A phenylalanine lies on a strand of the target, a DUF6573 family protein from Paenibacillus alvei, with a proline and an isoleucine nearby and charged and polar residues around them. This is the site for a 63-residue minibinder. Every structure here is modelled, and every effect on binding comes from calculation rather than experiment.

The target: MSNNKLEEIYGKVIHSYSRAESIADGSLIDVSEMAREAGFKLPVAMTRAVWGEYIVPSDEDMKLGQSVEGRLWDTLSVMFASARCCSRSEMSFSVVFVIDGNSPLKKLKAIIGPGDKFEPVLTVMMPEEE

The starting binder: VPSPAVEIYREVYDEEDVEDVAEWFRMFPGAFLPPGYRIRIILRPVGDGRWELIVEAEEEEAQ

The predicted pose of the binder on its target:
Amino acid sequence: MSNNKLEEIYGKVIHSYSRAESIADGSLIDVSEMAREAGFKLPVAMTRAVWGEYIVPSDEDMKLGQSVEGRLWDTLSVMFASARCCSRSEMSFSVVFVIDGNSPLKKLKAIIGPGDKFEPVLTVMMPEEE
Amino acid sequence: VPSPAVEIYREVYDEEDVEDVAEWFRMFPGAFLPPGYRIRIILRPVGDGRWELIVEAEEEEAQ
Repeated sequence: MSNNKLEEIYGKVIHSYSRAESIADGSLIDVSEMAREAGFKLPVAMTRAVWGEYIVPSDEDMKLGQSVEGRLWDTLSVMFASARCCSRSEMSFSVVFVIDGNSPLKKLKAIIGPGDKFEPVLTVMMPEEE
Repeated sequence: VPSPAVEIYREVYDEEDVEDVAEWFRMFPGAFLPPGYRIRIILRPVGDGRWELIVEAEEEEAQ
């Protein structure tokens, strides 16, 4: 069996669940279009947990003026500002959301890593997620 | 003197994007490589405002 140089660095290729499959099944939500407007020059996605918990407003919060677009923009713009201050591939940041008439501060994290073609990608998730 | 580097990524970008993408590799090499390796970045113009980003892995020298 002949080895190549990539096997020397990373070992044998094993099967893994791809990022594209995660986006296709809804485990990740691709937010790259708005992230580019916020300043990110790479693909960005967020977990279903973040999307459902913080990005999609309740009906009551929508009546108070909250929107998916607004919450998403707030999250991405805060993340971009925070990335300038972090030197680790995992970074934590906090966003104020208007929820139930209050303005709680919610902690999130983002991880930089290789995408399916080894391109740099960012994933936004709950602090407890892996 | 050439080093024994291994290409791990190659892509063409617009010149307005290529430095930003390269900088993510430079800032977070541990996200892309196992311990004992470092990132080498080569940027090469390919015309018409386009640049080729080449990312290589090199073994770190012992200290």

The binder meets the site with its first strand, a helix and the loop that follows. Each design edits the incumbent, the best binder so far, and is compared with it.

What does Trp24Glu/Tyr37Phe do? The binder's helix residue Trp24 rests on the target's Phe40, Leu42, Ile112, Pro120 and Leu122, while its strand residue Tyr37 touches the target's Ile9. Predicted affinity decreases sharply. Glu24 loses Phe40 and Leu122, and Phe37 makes no lasting contact. A charge is probably a poor substitute for a broad ring on this oily surface, though either edit could contribute.

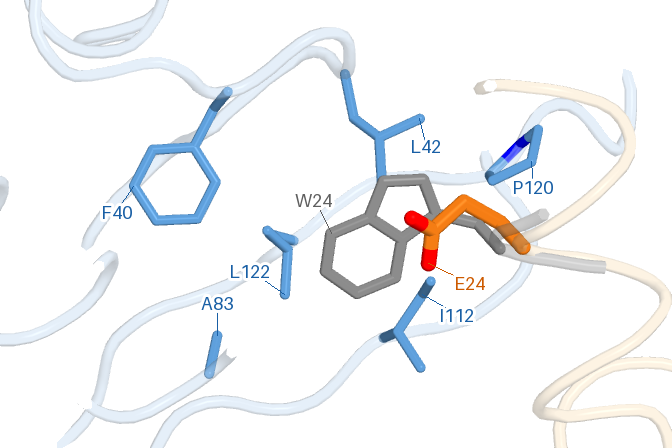
Trp24Glu near the target's Phe40, Leu42, Ile112, Pro120 and Leu122, with the old side chain gray, the new one orange and target residues blue. The close-ups each come from a single predicted structure, whose polar contacts are dashed; the text counts only contacts that most of the models share.

How does Val1Pro/Phe25Tyr fare? The binder's Val1 has no stable contact, and Phe25, in the helix, lies against the target's Phe118 and Pro120. This design outperforms the start in silico and becomes the incumbent. Tyr25 keeps that packing and adds a hydrogen bond to the Phe118 backbone, the likeliest benefit since Pro1 stays uninvolved. Elsewhere, the binder's Trp24 gives up Phe40 and Leu122, and its Ile8 leaves the target's Tyr10.

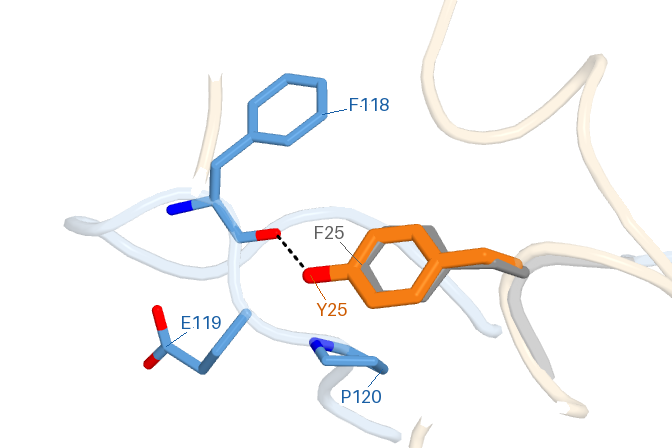
Phe25Tyr beside the target's Phe118, Glu119 and Pro120.

What about Trp24Glu/Phe28Thr? Trp24 now covers the target's Leu42, Ile112 and Pro120, and the binder's loop residue Phe28 spans the target's Ser87, Arg88, Ser89 and Ile112. The pair underperforms in silico. Glu24 retains the same partners, but Thr28 loses Ser87 and Ile112. Two smaller, more polar side chains presumably bury less hydrophobic surface.

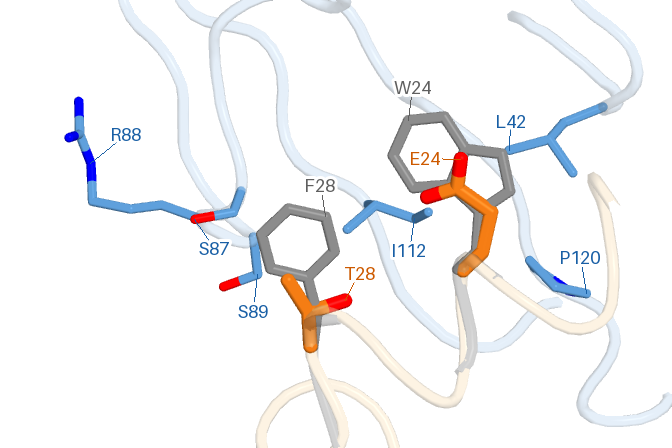
Phe28Thr and Trp24Glu near the target's Leu42, Ser87, Arg88, Ser89, Ile112 and Pro120.

Where does Tyr9Glu/Trp24Glu/Ala31Lys/Leu33Ser lead? The binder's strand residue Tyr9 lies along the target's Lys117, Phe118 and Glu119. Trp24 and the loop's Ala31 share the target's Ile112, and Leu33 grazes Phe118. Predicted affinity falls steeply, and the binder cannot be placed reliably. Putting charges on several packing positions may be the cause, but the edits cannot be separated.

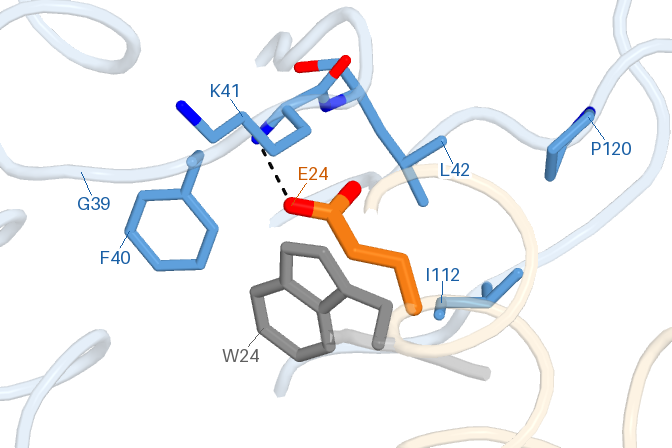
Trp24Glu near the target's Phe40, Lys41, Leu42, Ile112 and Pro120.

How does Tyr9Lys/Asp20Glu/Ala31Leu/Phe32Leu compare? Besides Tyr9 and Ala31, it changes the helix's Asp20, which touches the target's Lys41, and the loop's Phe32, which sits on the target's Ile112, Gly113, Pro114, Phe118 and Pro120. It underperforms badly in silico, with no dependable binding arrangement. Leucine is hydrophobic but lacks Phe32's flat face, one plausible cost among several.

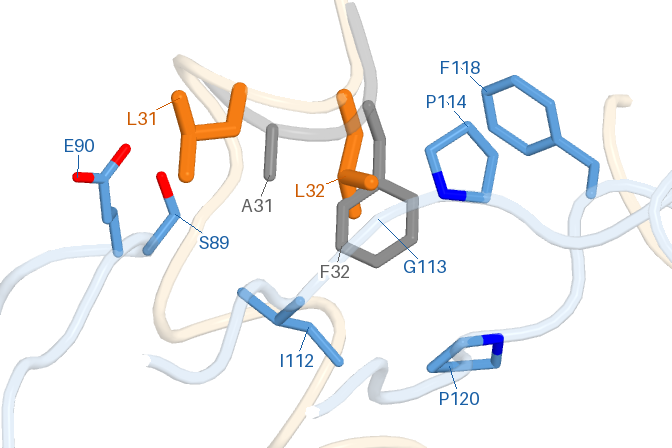
Phe32Leu and Ala31Leu, overlaid on the incumbent's pose, near the target's Ile112, Pro114, Phe118 and Pro120.

What happens with Ala31Asp/Phe32Met? These binder loop neighbors both touch the target's Ile112, with Phe32 extending to Pro114, Phe118 and Pro120. The result is a large decrease in predicted affinity and an uncertain placement. Aspartate would bring charge to a nonpolar spot, and flexible methionine may fill the space less well than a ring.

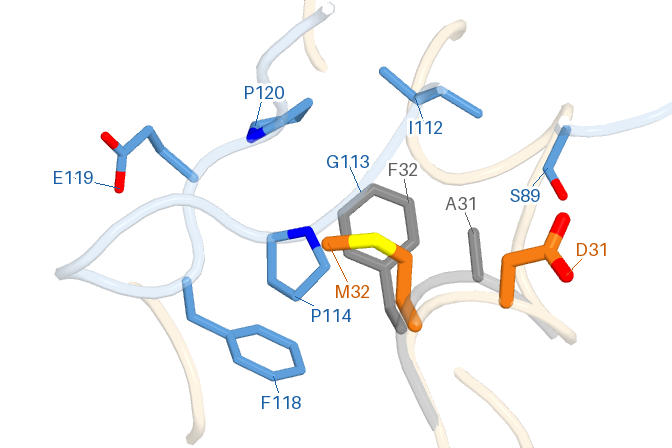
Phe32Met and Ala31Asp, overlaid on the incumbent's pose, near the target's Ile112, Pro114, Phe118 and Pro120.

And Ile8Ala/Phe28Gln? The binder's strand residue Ile8 leans on the target's Phe118, and Phe28 bridges the target's Ser87 loop and Ile112. Predicted affinity decreases. Gln28 hydrogen-bonds to the Ser87 backbone but loses Ile112. Ala8 touches the target's Leu6 and Phe118, and the binder's Leu33 and Val55 also settle against Phe118. These additions apparently do not repay the loss of two larger hydrophobic side chains.

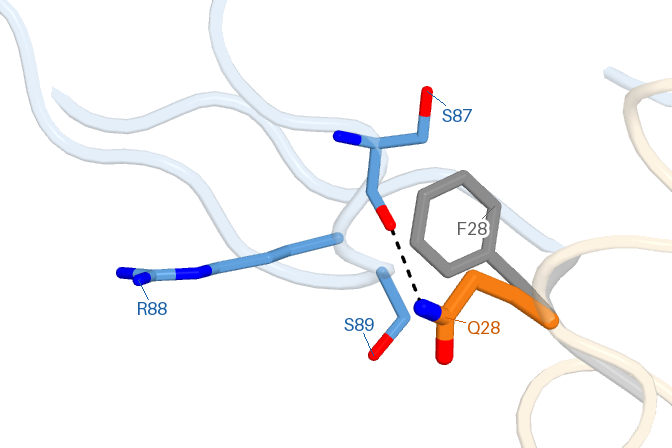
Phe28Gln beside the target's Ser87, Arg88 and Ser89.

What comes of Tyr9Phe/Ala31Leu? Tyr9 runs along the target's Lys117, Phe118 and Glu119, while Ala31 meets its Ile112. The design underperforms the incumbent in silico. Phe9 loses Phe118. Leu31 still touches Ile112, but the binder's Phe28 and Phe32 no longer do, and Phe28 also leaves Ser87. The bulkier leucine may be crowding out its neighbors.

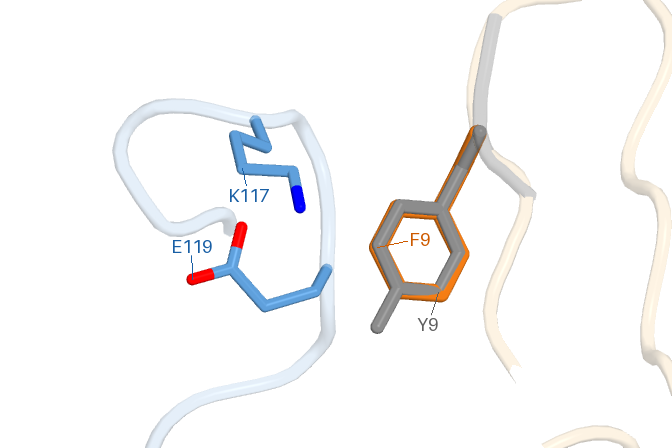
Tyr9Phe beside the target's Lys117 and Glu119.

What is the effect of Tyr25Arg/Phe28His? Tyr25 packs with the target's Phe118 and Pro120 and bonds to the Phe118 backbone, while Phe28 covers Ser87 through Ser89 and Ile112. Predicted affinity drops heavily, and the model finds no convincing fit. Arginine may be unable to supply tyrosine's combination of ring and hydroxyl, although this pair cannot show which edit is responsible.

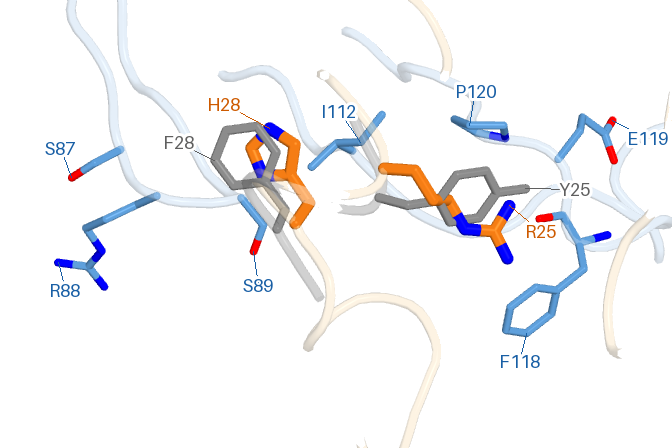
Phe28His and Tyr25Arg, overlaid on the incumbent's pose, near the target's Ser87, Arg88, Ile112, Phe118 and Pro120.

How about Asp17Lys/Met27Leu, both in the binder's helix? Asp17 forms a salt bridge with the target's Arg36, and Met27 brushes its Cys86. In silico, the pair underperforms. Lys17 only skims the target's Lys41, and Leu27 has no persistent partner. The binder's Asp20 gains a salt bridge to Lys41, but that seemingly cannot offset reversing a charge beside Arg36.

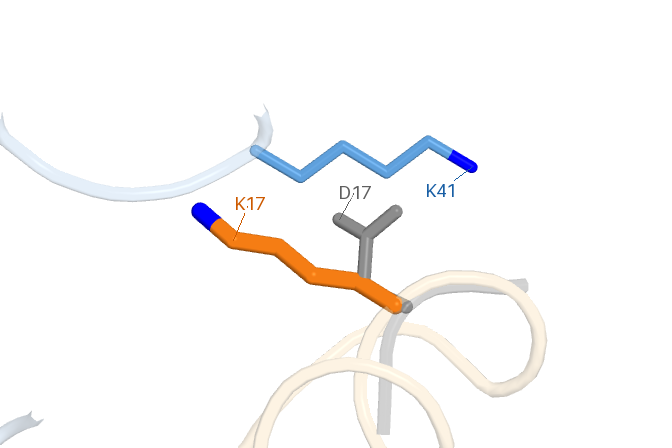
Asp17Lys near the target's Lys41.

What does Trp24Leu/Phe28Tyr/Ala31Trp/Phe32Tyr bring? All four original binder residues touch the target's Ile112, and Trp24 and Phe32 also share its Pro120. The design underperforms by a wide margin in silico, leaving its position unresolved. The new residues are still largely hydrophobic, which suggests that shape matters here as well as oiliness.

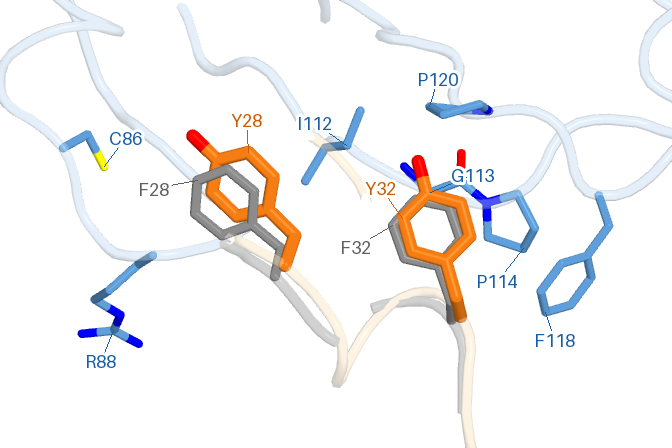
Phe32Tyr and Phe28Tyr, overlaid on the incumbent's pose, near the target's Arg88, Ile112, Pro114, Phe118 and Pro120.

How does the binder respond to Val21Ala/Phe28Gly? Val21, in its helix, touches the target's Pro120, and Phe28 lies between the target's Ser87 loop and Ile112. Predicted affinity decreases greatly, with no trustworthy model of the complex. Both edits remove packing surface, and glycine may also loosen the binder's loop.

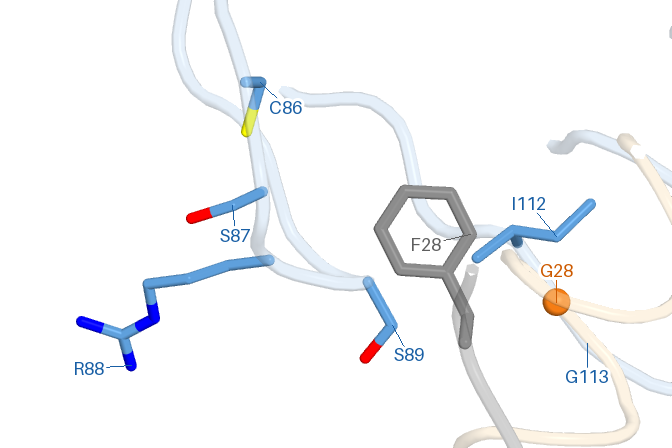
Phe28Gly, overlaid on the incumbent's pose, near the target's Ser87, Arg88, Ser89 and Ile112.

What follows from Asp17Glu/Asp20Thr/Phe28Ile/Phe32His? The binder's aspartates face the target's Arg36 and Lys41, respectively, and its two loop phenylalanines share Ile112. Predicted affinity is far lower, and the docking is uncertain. Histidine may be too polar for Phe32's hydrophobic surroundings, but with four edits that remains a guess.

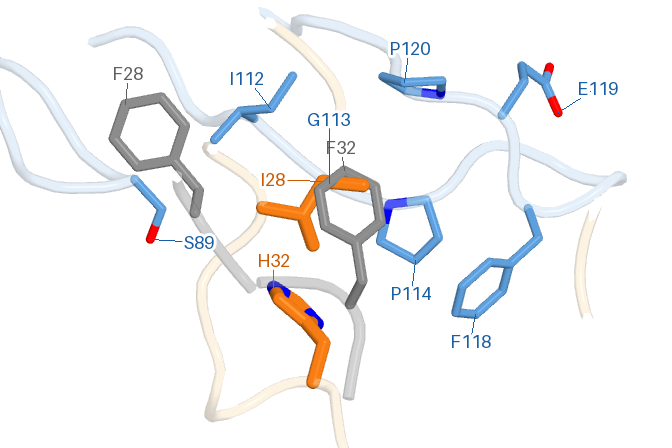
Phe32His and Phe28Ile, overlaid on the incumbent's pose, near the target's Ser89, Ile112, Pro114, Phe118 and Pro120.

What if the loop receives Phe28Trp/Leu33Tyr? Phe28 rests against the target's Ser87, Arg88, Ser89 and Ile112, whereas Leu33 only just reaches its Phe118. This design underperforms severely in silico and yields no reliable placement. The larger side chains may overfill the site or reshape the loop, though there are no contacts to confirm either idea.

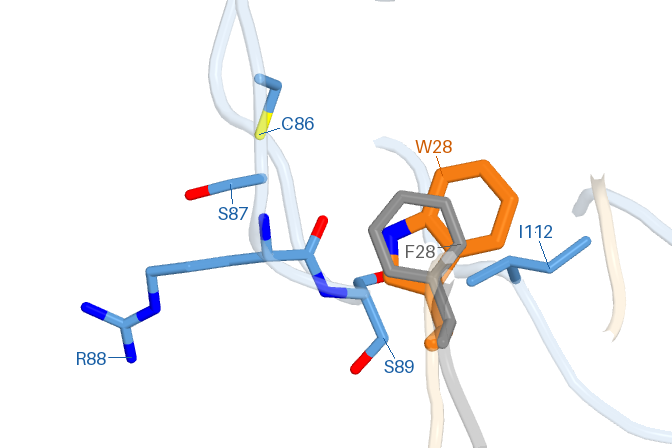
Phe28Trp, overlaid on the incumbent's pose, near the target's Cys86, Ser87, Arg88, Ser89 and Ile112.

How does Ile8Val/Phe32Val turn out? Both binder residues touch the target's Phe118, and Phe32 also covers Ile112, Gly113, Pro114 and Pro120. Predicted affinity decreases steeply. Val32 makes a backbone hydrogen bond to the target's Tyr10 but packs only against Pro114, and Val8 shifts to the target's Leu6 and Tyr10. The binder's Tyr9 loses Phe118 too, while Trp24 loses Leu42 and Phe28 loses Ile112. The valines seem too short to hold the hydrophobic center together.

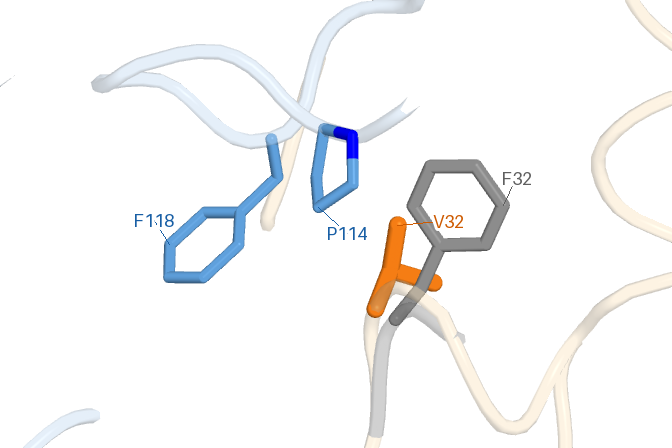
Phe32Val beside the target's Pro114 and Phe118.

What does Pro4Asp/Tyr9His/Val21Ile/Phe28His change? The binder's Pro4, in a loop, has no regular partner. Tyr9 lines the target's Lys117 through Glu119, Val21 touches Pro120, and Phe28 spans the Ser87 loop and Ile112. Predicted affinity increases, making this the incumbent. His9 hydrogen-bonds to the Lys117 backbone, and His28 to the backbone of Ser87 and Arg88 while keeping Ile112. Ile21 adds Leu42, Trp24 regains Leu122, Met27 meets Ser87, and Asp4 stays clear of the target. Rings that both pack and hydrogen-bond plausibly suit these polar edges, but no edit can take sole credit. His28's presence here does make Arg25 the likelier problem in Tyr25Arg/Phe28His.

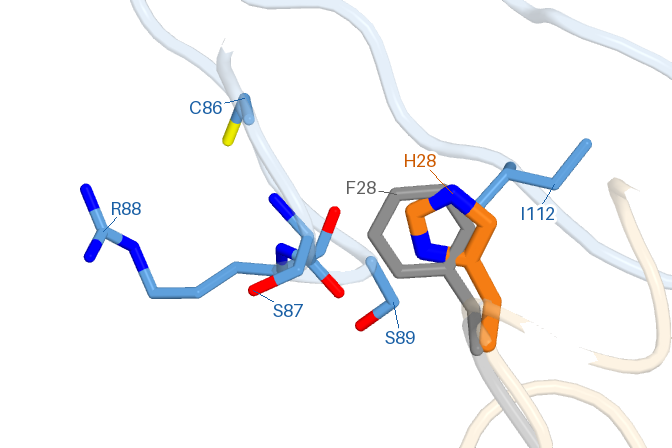
Phe28His beside the target's Cys86, Ser87, Arg88, Ser89 and Ile112.

Where does Phe32Glu/Leu33Val leave the design? Phe32 covers the target's Ile112, Gly113, Pro114, Phe118 and Pro120, and its backbone bonds to Tyr10, which Leu33 lightly touches. The pair greatly underperforms the new incumbent in silico, with no secure fit. Burying a carboxylate in this nonpolar patch is probably costly.

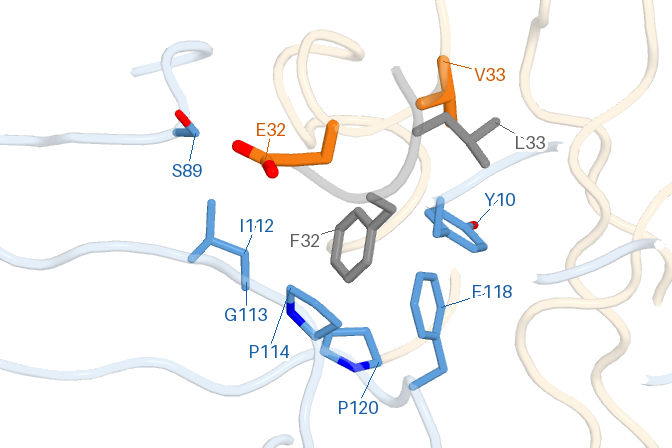
Phe32Glu and Leu33Val, overlaid on the incumbent's pose, near the target's Tyr10, Ile112, Pro114, Phe118 and Pro120.

And what of Glu7Ile/Glu16Lys/Asp17Glu/Ala57Lys? The binder's strand residues Glu7 and Ala57 graze the target's Leu6 and Ile9, respectively. In the helix, Glu16 and Asp17 both form salt bridges with Arg36, and Asp17 also touches Lys41. Predicted affinity decreases by a large margin. Glu17 keeps its bridge, but Lys16 merely brushes Lys41, and Ile7 and Lys57 make no lasting contact. The binder's Val6 leaves the target's Lys5 and Ile9, and Phe32 loses its bond to Tyr10. Charge reversal near Arg36 and a shifted strand may both contribute.

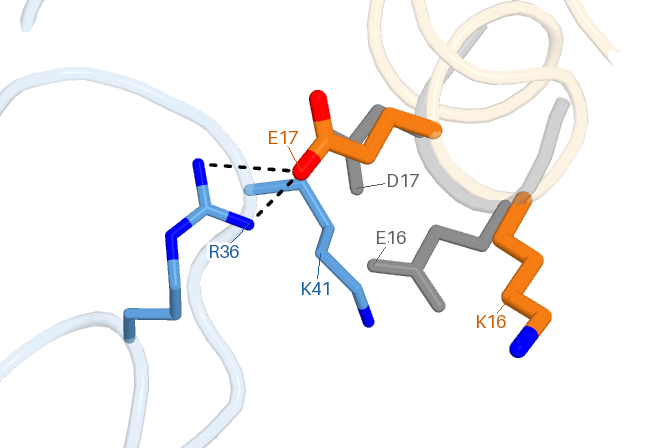
Asp17Glu and Glu16Lys near the target's Arg36 and Lys41.

The best design overall carries Val1Pro/Phe25Tyr and Pro4Asp/Tyr9His/Val21Ile/Phe28His. It outperforms the start in silico, and its interface is predicted with confidence.

Its sequence: PPSDAVEIHREVYDEEDVEDIAEWYRMHPGAFLPPGYRIRIILRPVGDGRWELIVEAEEEEAQ

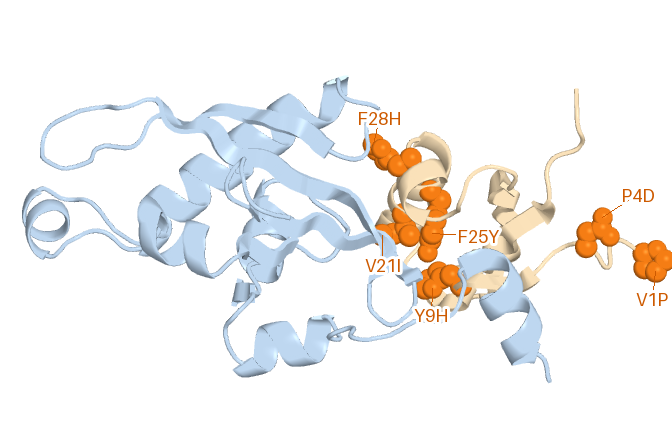
The final complex, with the target pale blue, the binder pale orange and side chains that differ from the start shown as orange spheres.

The predictions favor a binder that covers the target's Leu42, Ile112, Pro114, Phe118 and Pro120 with well-fitted hydrophobic side chains. Trp24 and Phe32 carry this center: every design replacing either underperforms in silico, though always alongside other edits. Isoleucines at binder positions 8 and 21 and a small Ala31 complete the packing.

Around that center, the models favor rings that hydrogen-bond to the target's backbone: Tyr25 to Phe118, His9 to Lys117, and His28 to Ser87 and Arg88. Acidic binder residues suit the basic rim, with Glu16 and Asp17 facing Arg36, Asp20 beside Lys41, and Glu11 paired with Lys117. The same predictions argue against charges in the hydrophobic center, lysines facing Arg36, extra bulk at position 31, and side chains at position 28 that give up Ile112.